Student: How does an antibody grip a surface where acidic and basic side chains lie among hydrophobic ones? The target is an RHS repeat domain-containing protein from Pasteurellaceae.

Target sequence: MAAVIDPQGNKTAYQYRADGLLTVKTNAQGHRFQYHYDPAGRLVGLTNENHAAYRFVYDESDRVIWEKGFDDKLTQYEYDENGQLSKQTEYGISETISPPQPSIRETA

Starting antibody Fv: VH: QVQLQESGGGLVQPRGSLKLSCAASGFTFSSYHMNWVRQAPGKGLEWVARIRLKNKNYATYYADSVRDRFTISRDDSQSMLYLQMNNLKTEDTGIYYCVRPYHNNRTSYWGQGTTLTVSS VL: DIQLTQSPSSLAVSAGEKVTMNCKSSQNLVNDFFDLSSLAWYRQKPGQSPKLLIYWASNRASGVPDRFTGSGSGTDFTLTISSVQAEDLAVYYCKQSYYLITFGGGTKLEIK

The predicted pose of the binder on its target:
Amino acid sequence: MAAVIDPQGNKTAYQYRADGLLTVKTNAQGHRFQYHYDPAGRLVGLTNENHAAYRFVYDESDRVIWEKGFDDKLTQYEYDENGQLSKQTEYGISETISPPQPSIRETA
Amino acid sequence: QVQLQESGGGLVQPRGSLKLSCAASGFTFSSYHMNWVRQAPGKGLEWVARIRLKNKNYATYYADSVRDRFTISRDDSQSMLYLQMNNLKTEDTGIYYCVRPYHNNRTSYWGQGTTLTVSS
Amino acid sequence: DIQLTQSPSSLAVSAGEKVTMNCKSSQNLVNDFFDLSSLAWYRQKPGQSPKLLIYWASNRASGVPDRFTGSGSGTDFTLTISSVQAEDLAVYYCKQSYYLITFGGGTKLEIK
Repeated sequence: MAAVIDPQGNKTAYQYRADGLLTVKTNAQGHRFQYHYDPAGRLVGLTNENHAAYRFVYDESDRVIWEKGFDDKLTQYEYDENGQLSKQTEYGISETISPPQPSIRETA
Repeated sequence: QVQLQESGGGLVQPRGSLKLSCAASGFTFSSYHMNWVRQAPGKGLEWVARIRLKNKNYATYYADSVRDRFTISRDDSQSMLYLQMNNLKTEDTGIYYCVRPYHNNRTSYWGQGTTLTVSS
Repeated sequence: DIQLTQSPSSLAVSAGEKVTMNCKSSQNLVNDFFDLSSLAWYRQKPGQSPKLLIYWASNRASGVPDRFTGSGSGTDFTLTISSVQAEDLAVYYCKQSYYLITFGGGTKLEIK
């Protein structure tokens, strides 16, 4: 565990995995942010101090294809043959559900 | 449109060395992790190596069977993928494919392969 | 170290028949936050390079006929061909990309 103290005496504490990846940040007020990784060491999630979750899914070239924010807003990203973002689909903020299928296909 | 063309295969004696090349065209090469996959005669597919993107410092990964003997590399400016193979063994014999991974609702792309034969 | 075990190793059927083949992973391939398994199916016809059929366990790649259906999640996956055609003579491989890359040993499909 490591810590940083600013000039005002505010302490931020950090916890790491054995491989050096950050797992927990605790601010001076004791608020904790947690960091979650897949076996490849890619950041797949955050958990904030209110236990809300941020989530990511990657393709085989480390591009984000699904994102779920702290407010449960779900976003899907699609890329063209050159790896450039070609479509972004936001699933309704008024919805409280997961995607209706394991995956969603859409052409621009 | 998307094309992957392997070259550099041949006949090599055990403990010899050989470098394979893969010329890529029809897509932005620098936007994809790239892989080598091999297939011994009459056998199944075996993943060999992967190289990540520039923003991941070109990190490399290898199957245990080739670790410390093979080196994957890429030249993004020339859209080239390479596999340097050292201390070759007879079990390294096979067809070597250059592979671009799939994404979204797109297919993956495989080259036609280049053949390596390791025998005395 | 994720191992994929395919079964059966080979089978022979008549054209028009339904075929089911299986792939079992030694580890769960599901992304923890979405029901997406990092499992793909490839077809390799004699003398050809492998071609992607299915990605994310159940999504057909572009140009793949709808007679090919992928199913399963986590550790147990199935490729189904609803009405086998003569051109389906091939070896079929599953592949995981959850951690590194591993292929199954293959299922050889022959047409009587």

Tutor: It has to make up for the water that polar groups lose on burial. Every structure and outcome here is computed, and none is measured. HC and LC mark the binder's heavy and light chains, each numbered sequentially; residues without a chain label are the target's. The baseline is the best design so far.

Student: Is the mutant with arginine in place of HC Gly26 an improvement over the baseline?

Tutor: No, it is predicted to be on par, so the baseline stays. Neither residue keeps up a contact with the target from this spot in CDR-H1.

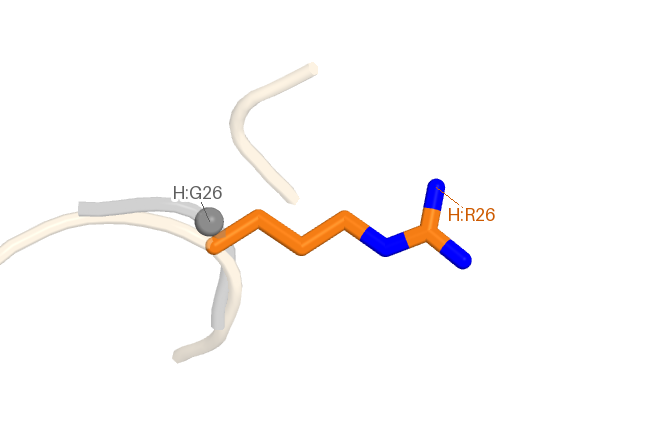
Arginine in place of HC Gly26, with old side chains gray, new ones orange and target residues blue, though none is near enough to appear here. Dashes in these pictures mark polar contacts in a single prediction; the discussion ignores those that don't recur across predictions.

Student: Would aspartate in place of LC Phe33 disrupt binding?

Tutor: No, predicted binding looks undisturbed, and the baseline stays. This CDR-L1 ring lies against Val44 and Arg55. Aspartate gives up Val44 but adds a salt bridge to Arg55, apparently an even trade.

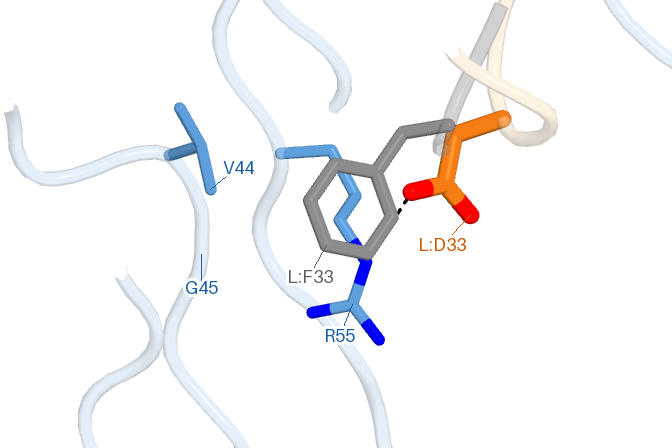
Aspartate in place of LC Phe33, with target Val44 and Arg55.

Student: Do leucine in place of LC Phe33 and threonine in place of LC Lys95 give the target a stronger partner?

Tutor: No, a weaker one is predicted, with no reliable binding arrangement. Threonine cannot reproduce the CDR-L3 lysine's salt bridge to Glu60, a plausible cost, though the mutations aren't separated.

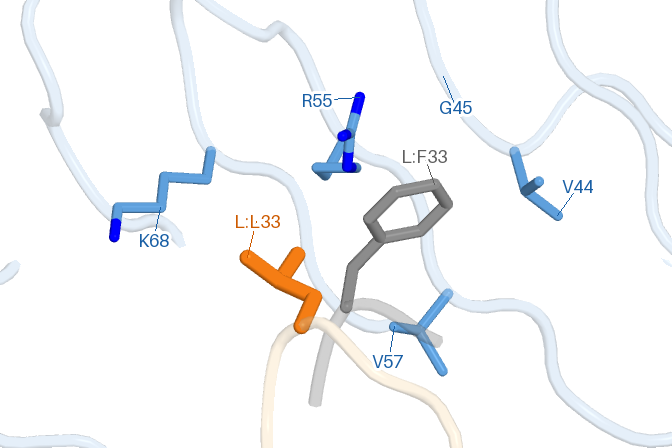
Leucine in place of LC Phe33, with target Val44, Arg55 and Val57.

Student: Does tryptophan in place of LC Arg60 improve complementarity?

Tutor: No, computed binding is unchanged, so arginine stays. Neither side chain steadily engages the target from this CDR-L2 position.

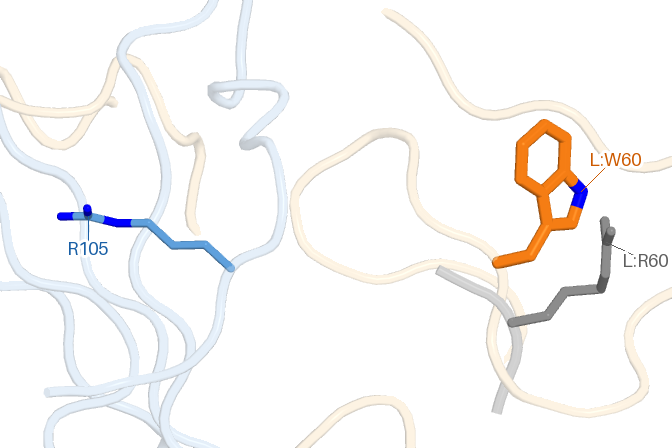
Tryptophan in place of LC Arg60, with target Arg105.

Student: With tyrosine in place of HC Pro101 and glutamate in place of LC Tyr98, is the binder less sticky?

Tutor: Yes, it is predicted to be less sticky. The CDR-H3 proline rests on Glu60 and the CDR-L3 tyrosine on Pro39, while the mutant's placement is uncertain. Crowding, or extra negative charge near an acidic patch, could be responsible.

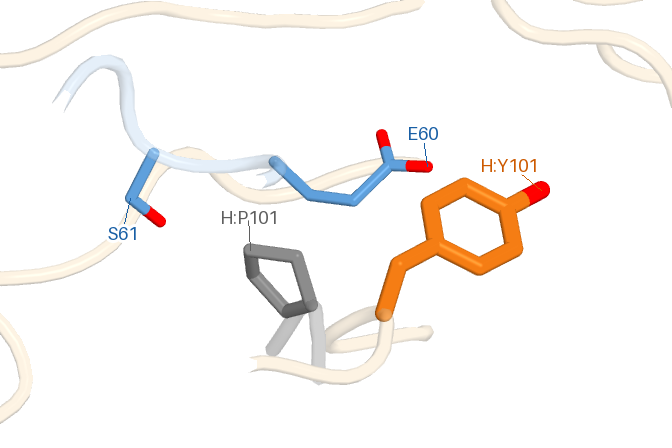
Tyrosine in place of HC Pro101, with target Glu60 and Ser61.

Student: What happens to affinity with valine in place of LC Phe33, methionine in place of LC Phe34 and valine in place of LC Leu36?

Tutor: Predicted affinity falls, and no dependable complex emerges. In the baseline, LC Phe34 nestles among Arg55, Val57, Trp66, Lys68 and Leu74, flanked by the other two residues. Shrinking all three probably weakens this hydrophobic cluster.

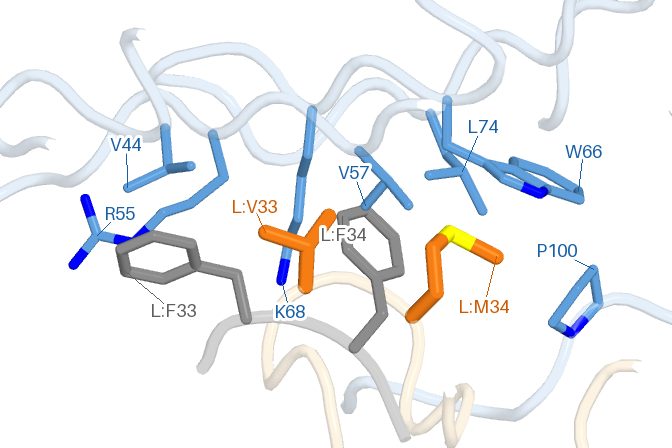
Methionine in place of LC Phe34 and valine in place of LC Phe33, with target Arg55, Val57 and Trp66.

Student: Is arginine in place of HC Leu53, with methionine in place of LC Leu36, an improvement?

Tutor: Yes, a predicted improvement, and it becomes the baseline. In CDR-H2, leucine only grazes Ser61, whereas arginine hydrogen-bonds to the backbones of Ser61 and Asp62, despite the like charge of Arg63 nearby. Methionine keeps the contacts with Val57 and Pro102 and also reaches Trp66. Either mutation, or both, may supply the gain.

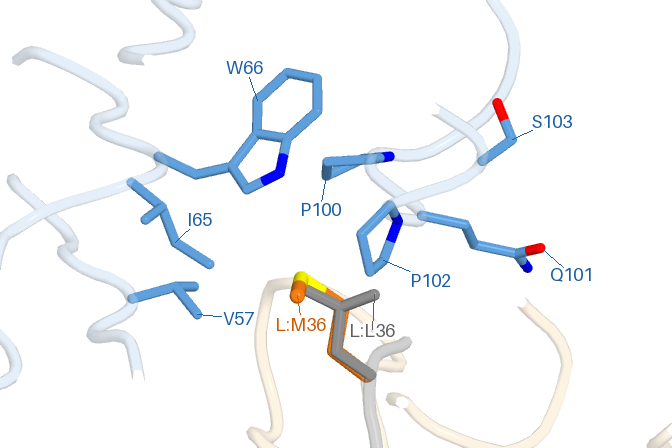
Methionine in place of LC Leu36, with target Val57, Trp66 and Pro102.

Student: Would phenylalanine in place of HC Tyr32, tyrosine in place of HC Arg53 and alanine in place of LC Asn59 disrupt binding?

Tutor: Yes, modelled binding suffers, and the binder shifts. Phenylalanine still touches Glu81 but cannot hydrogen-bond to its backbone. The new tyrosine leans on Arg63 without arginine's backbone bonds, and alanine loses Pro102. The missing hydrogen bonds may matter, but no single cause is isolated.

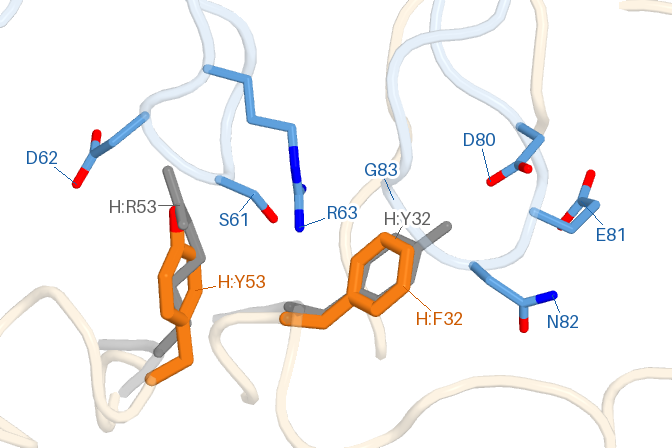
Phenylalanine in place of HC Tyr32 and tyrosine in place of HC Arg53, with target Ser61, Arg63 and Glu81.

Student: Do arginine in place of HC Tyr32, histidine in place of HC Arg53 and proline in place of LC Asn31 make a stronger partner?

Tutor: No, a far weaker one is predicted, with no trustworthy geometry to inspect. The HC mutations put backbone bonds to Glu81, Ser61 and Asp62 at risk. LC Asn31 only brushes Phe56 and Val57, but proline might distort its loop.

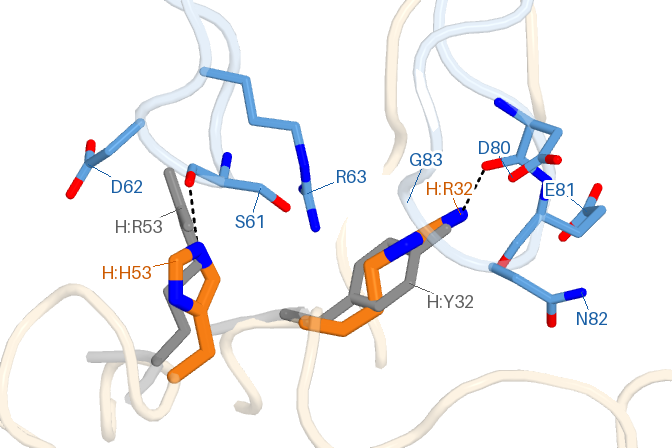
Arginine in place of HC Tyr32 and histidine in place of HC Arg53, with target Ser61, Asp62 and Glu81.

Student: Does valine in place of HC His33 improve complementarity?

Tutor: Yes, predicted binding improves, making this the baseline. Valine gives up histidine's contacts with Asp62, including a hydrogen bond, but keeps its backbone bond to Ser61 and fits against Glu60 and Ser61. A compact side chain seems to suit this CDR-H1 position.

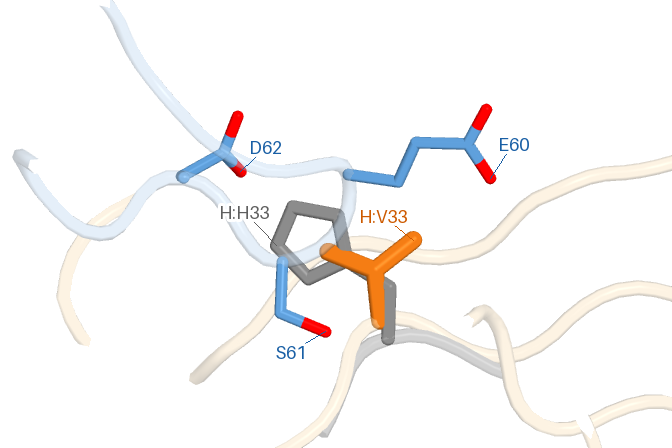
Valine in place of HC His33, with target Glu60, Ser61 and Asp62.

Student: With asparagine in place of LC Asp35, arginine in place of LC Lys95 and aspartate in place of LC Tyr99, is the binder less sticky?

Tutor: No, it is predicted to be stickier, and all three join the baseline. LC position 35 still has no lasting contact, arginine bridges to Glu60 as lysine does, and aspartate meets Pro39 as tyrosine does. These contacts don't explain the gain.

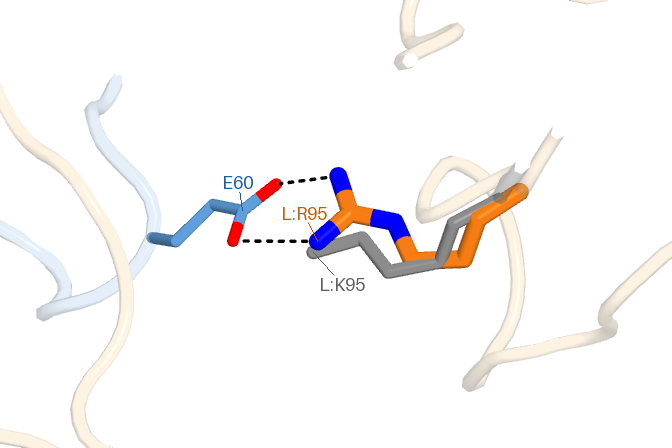
Arginine in place of LC Lys95, with target Glu60.

Student: What does leucine in place of HC Val33 do to affinity?

Tutor: It sharply reduces predicted affinity. Leucine touches Ser61 and Asp62 but loses the Glu60 contact and the backbone bond to Ser61, and HC Tyr102 loses its hydrogen bond to Glu60. Histidine is also larger than valine yet keeps the Ser61 bond, so shape probably matters as well as size.

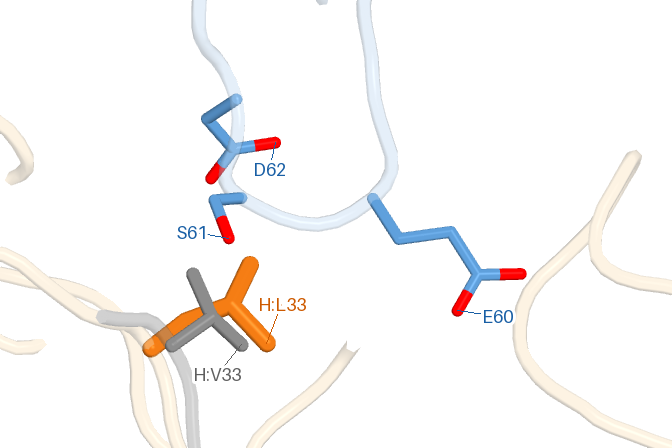
Leucine in place of HC Val33, with target Glu60, Ser61 and Asp62.

Student: Is phenylalanine in place of HC Tyr32, with lysine in place of LC Arg95, an improvement?

Tutor: No, it is computed to be on par, so the baseline stays. Phenylalanine trades Glu81 for contact with Asn82 and Gly83, while lysine preserves the Glu60 salt bridge. Unless their effects cancel, neither the hydroxyl nor arginine specifically seems essential.

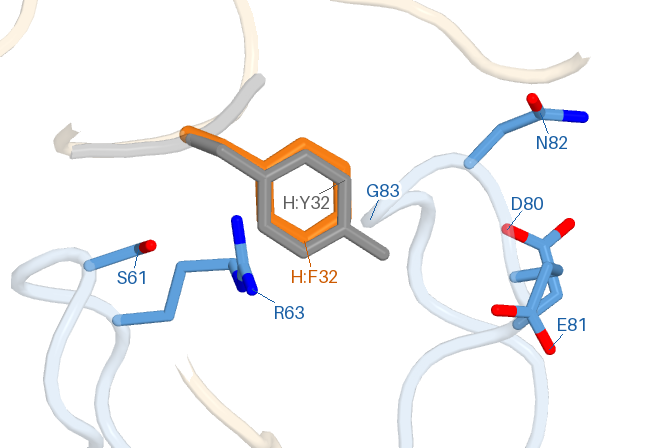
Phenylalanine in place of HC Tyr32, with target Glu81, Asn82 and Gly83.

Student: Would isoleucine in place of HC Tyr102, leucine in place of LC Trp56 and arginine in place of LC Tyr98 disrupt binding?

Tutor: Yes, predicted binding is disrupted. Isoleucine still meets Glu60, now bonding through its own backbone, but leucine loses tryptophan's hold on Val57 and Ile65, and arginine hardly reaches Pro39. The salt bridge from HC Arg106 to Glu81 also goes. Lost aromatic packing is a plausible contributor.

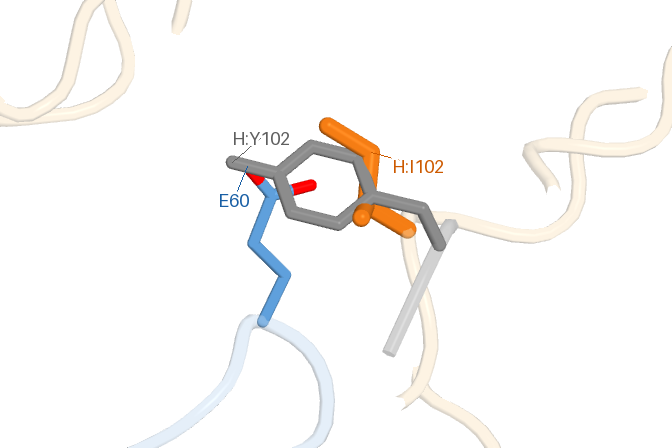
Isoleucine in place of HC Tyr102, with target Glu60.

Student: Do tyrosine in place of HC Thr28, aspartate in place of HC Tyr102 and valine in place of LC Met36 make a stronger partner?

Tutor: No, an equivalent one is predicted, and the baseline stays. The binder shifts: tyrosine keeps the backbone bond to Asn82 but not threonine's side-chain bond, aspartate lets go of Glu60, and valine leaves Val57 and Trp66 for Pro99. HC His103 gains contacts with Asp80 and Glu81, which may compensate.

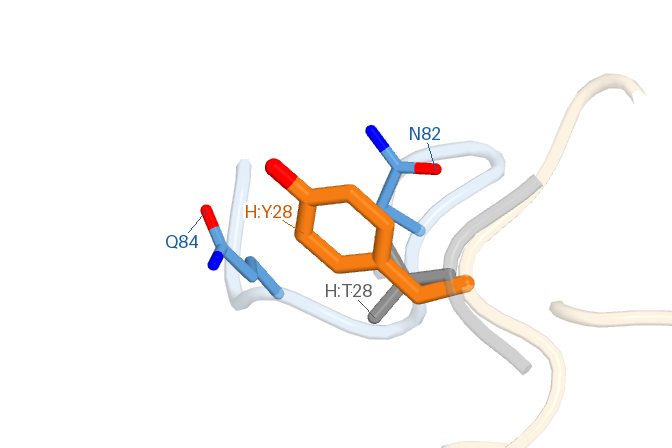
Tyrosine in place of HC Thr28, with target Asn82 and Gln84.

Student: Which design is best overall?

Tutor: The one carrying HC Val33 and HC Arg53 with LC Asn35, LC Met36, LC Arg95 and LC Asp99. It is predicted to bind far better than the start, with a confidently modelled interface.

Its sequence: VH: QVQLQESGGGLVQPRGSLKLSCAASGFTFSSYVMNWVRQAPGKGLEWVARIRRKNKNYATYYADSVRDRFTISRDDSQSMLYLQMNNLKTEDTGIYYCVRPYHNNRTSYWGQGTTLTVSS VL: DIQLTQSPSSLAVSAGEKVTMNCKSSQNLVNDFFNMSSLAWYRQKPGQSPKLLIYWASNRASGVPDRFTGSGSGTDFTLTISSVQAEDLAVYYCRQSYDLITFGGGTKLEIK

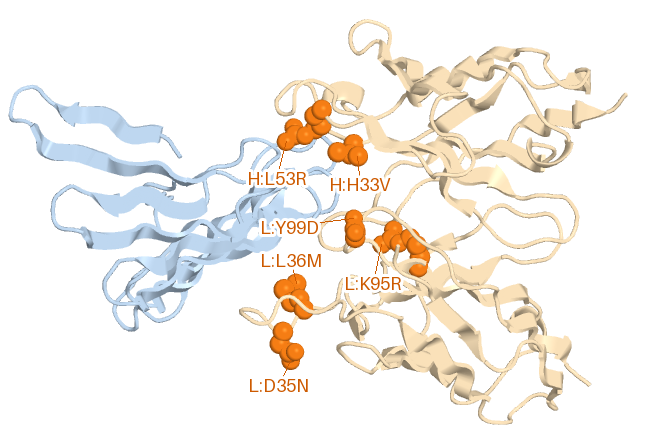
The final complex, with the target pale blue, the binder pale orange and side chains that differ from the start as orange spheres.

Student: What does this target want from a binder?

Tutor: The predictions favor positive partners for its acids: lysine or arginine at LC 95 for Glu60, HC Arg52 for Asp62, and HC Arg100 and HC Arg106 for Glu81, although those three HC residues are never varied. They favor compact valine at HC 33 and, as a pair, hydrogen-bonding arginine at HC 53 and flexible methionine at LC 36. Aromatic LC Phe34 and LC Trp56 cover the patch around Val57, and LC Tyr98 covers Pro39.

The clearest thing to avoid is leucine at HC 33. On the less direct evidence of combined mutations, the predictions also disfavor removing those aromatic rings, neutralizing LC 95, or replacing HC Arg53 or HC Pro101.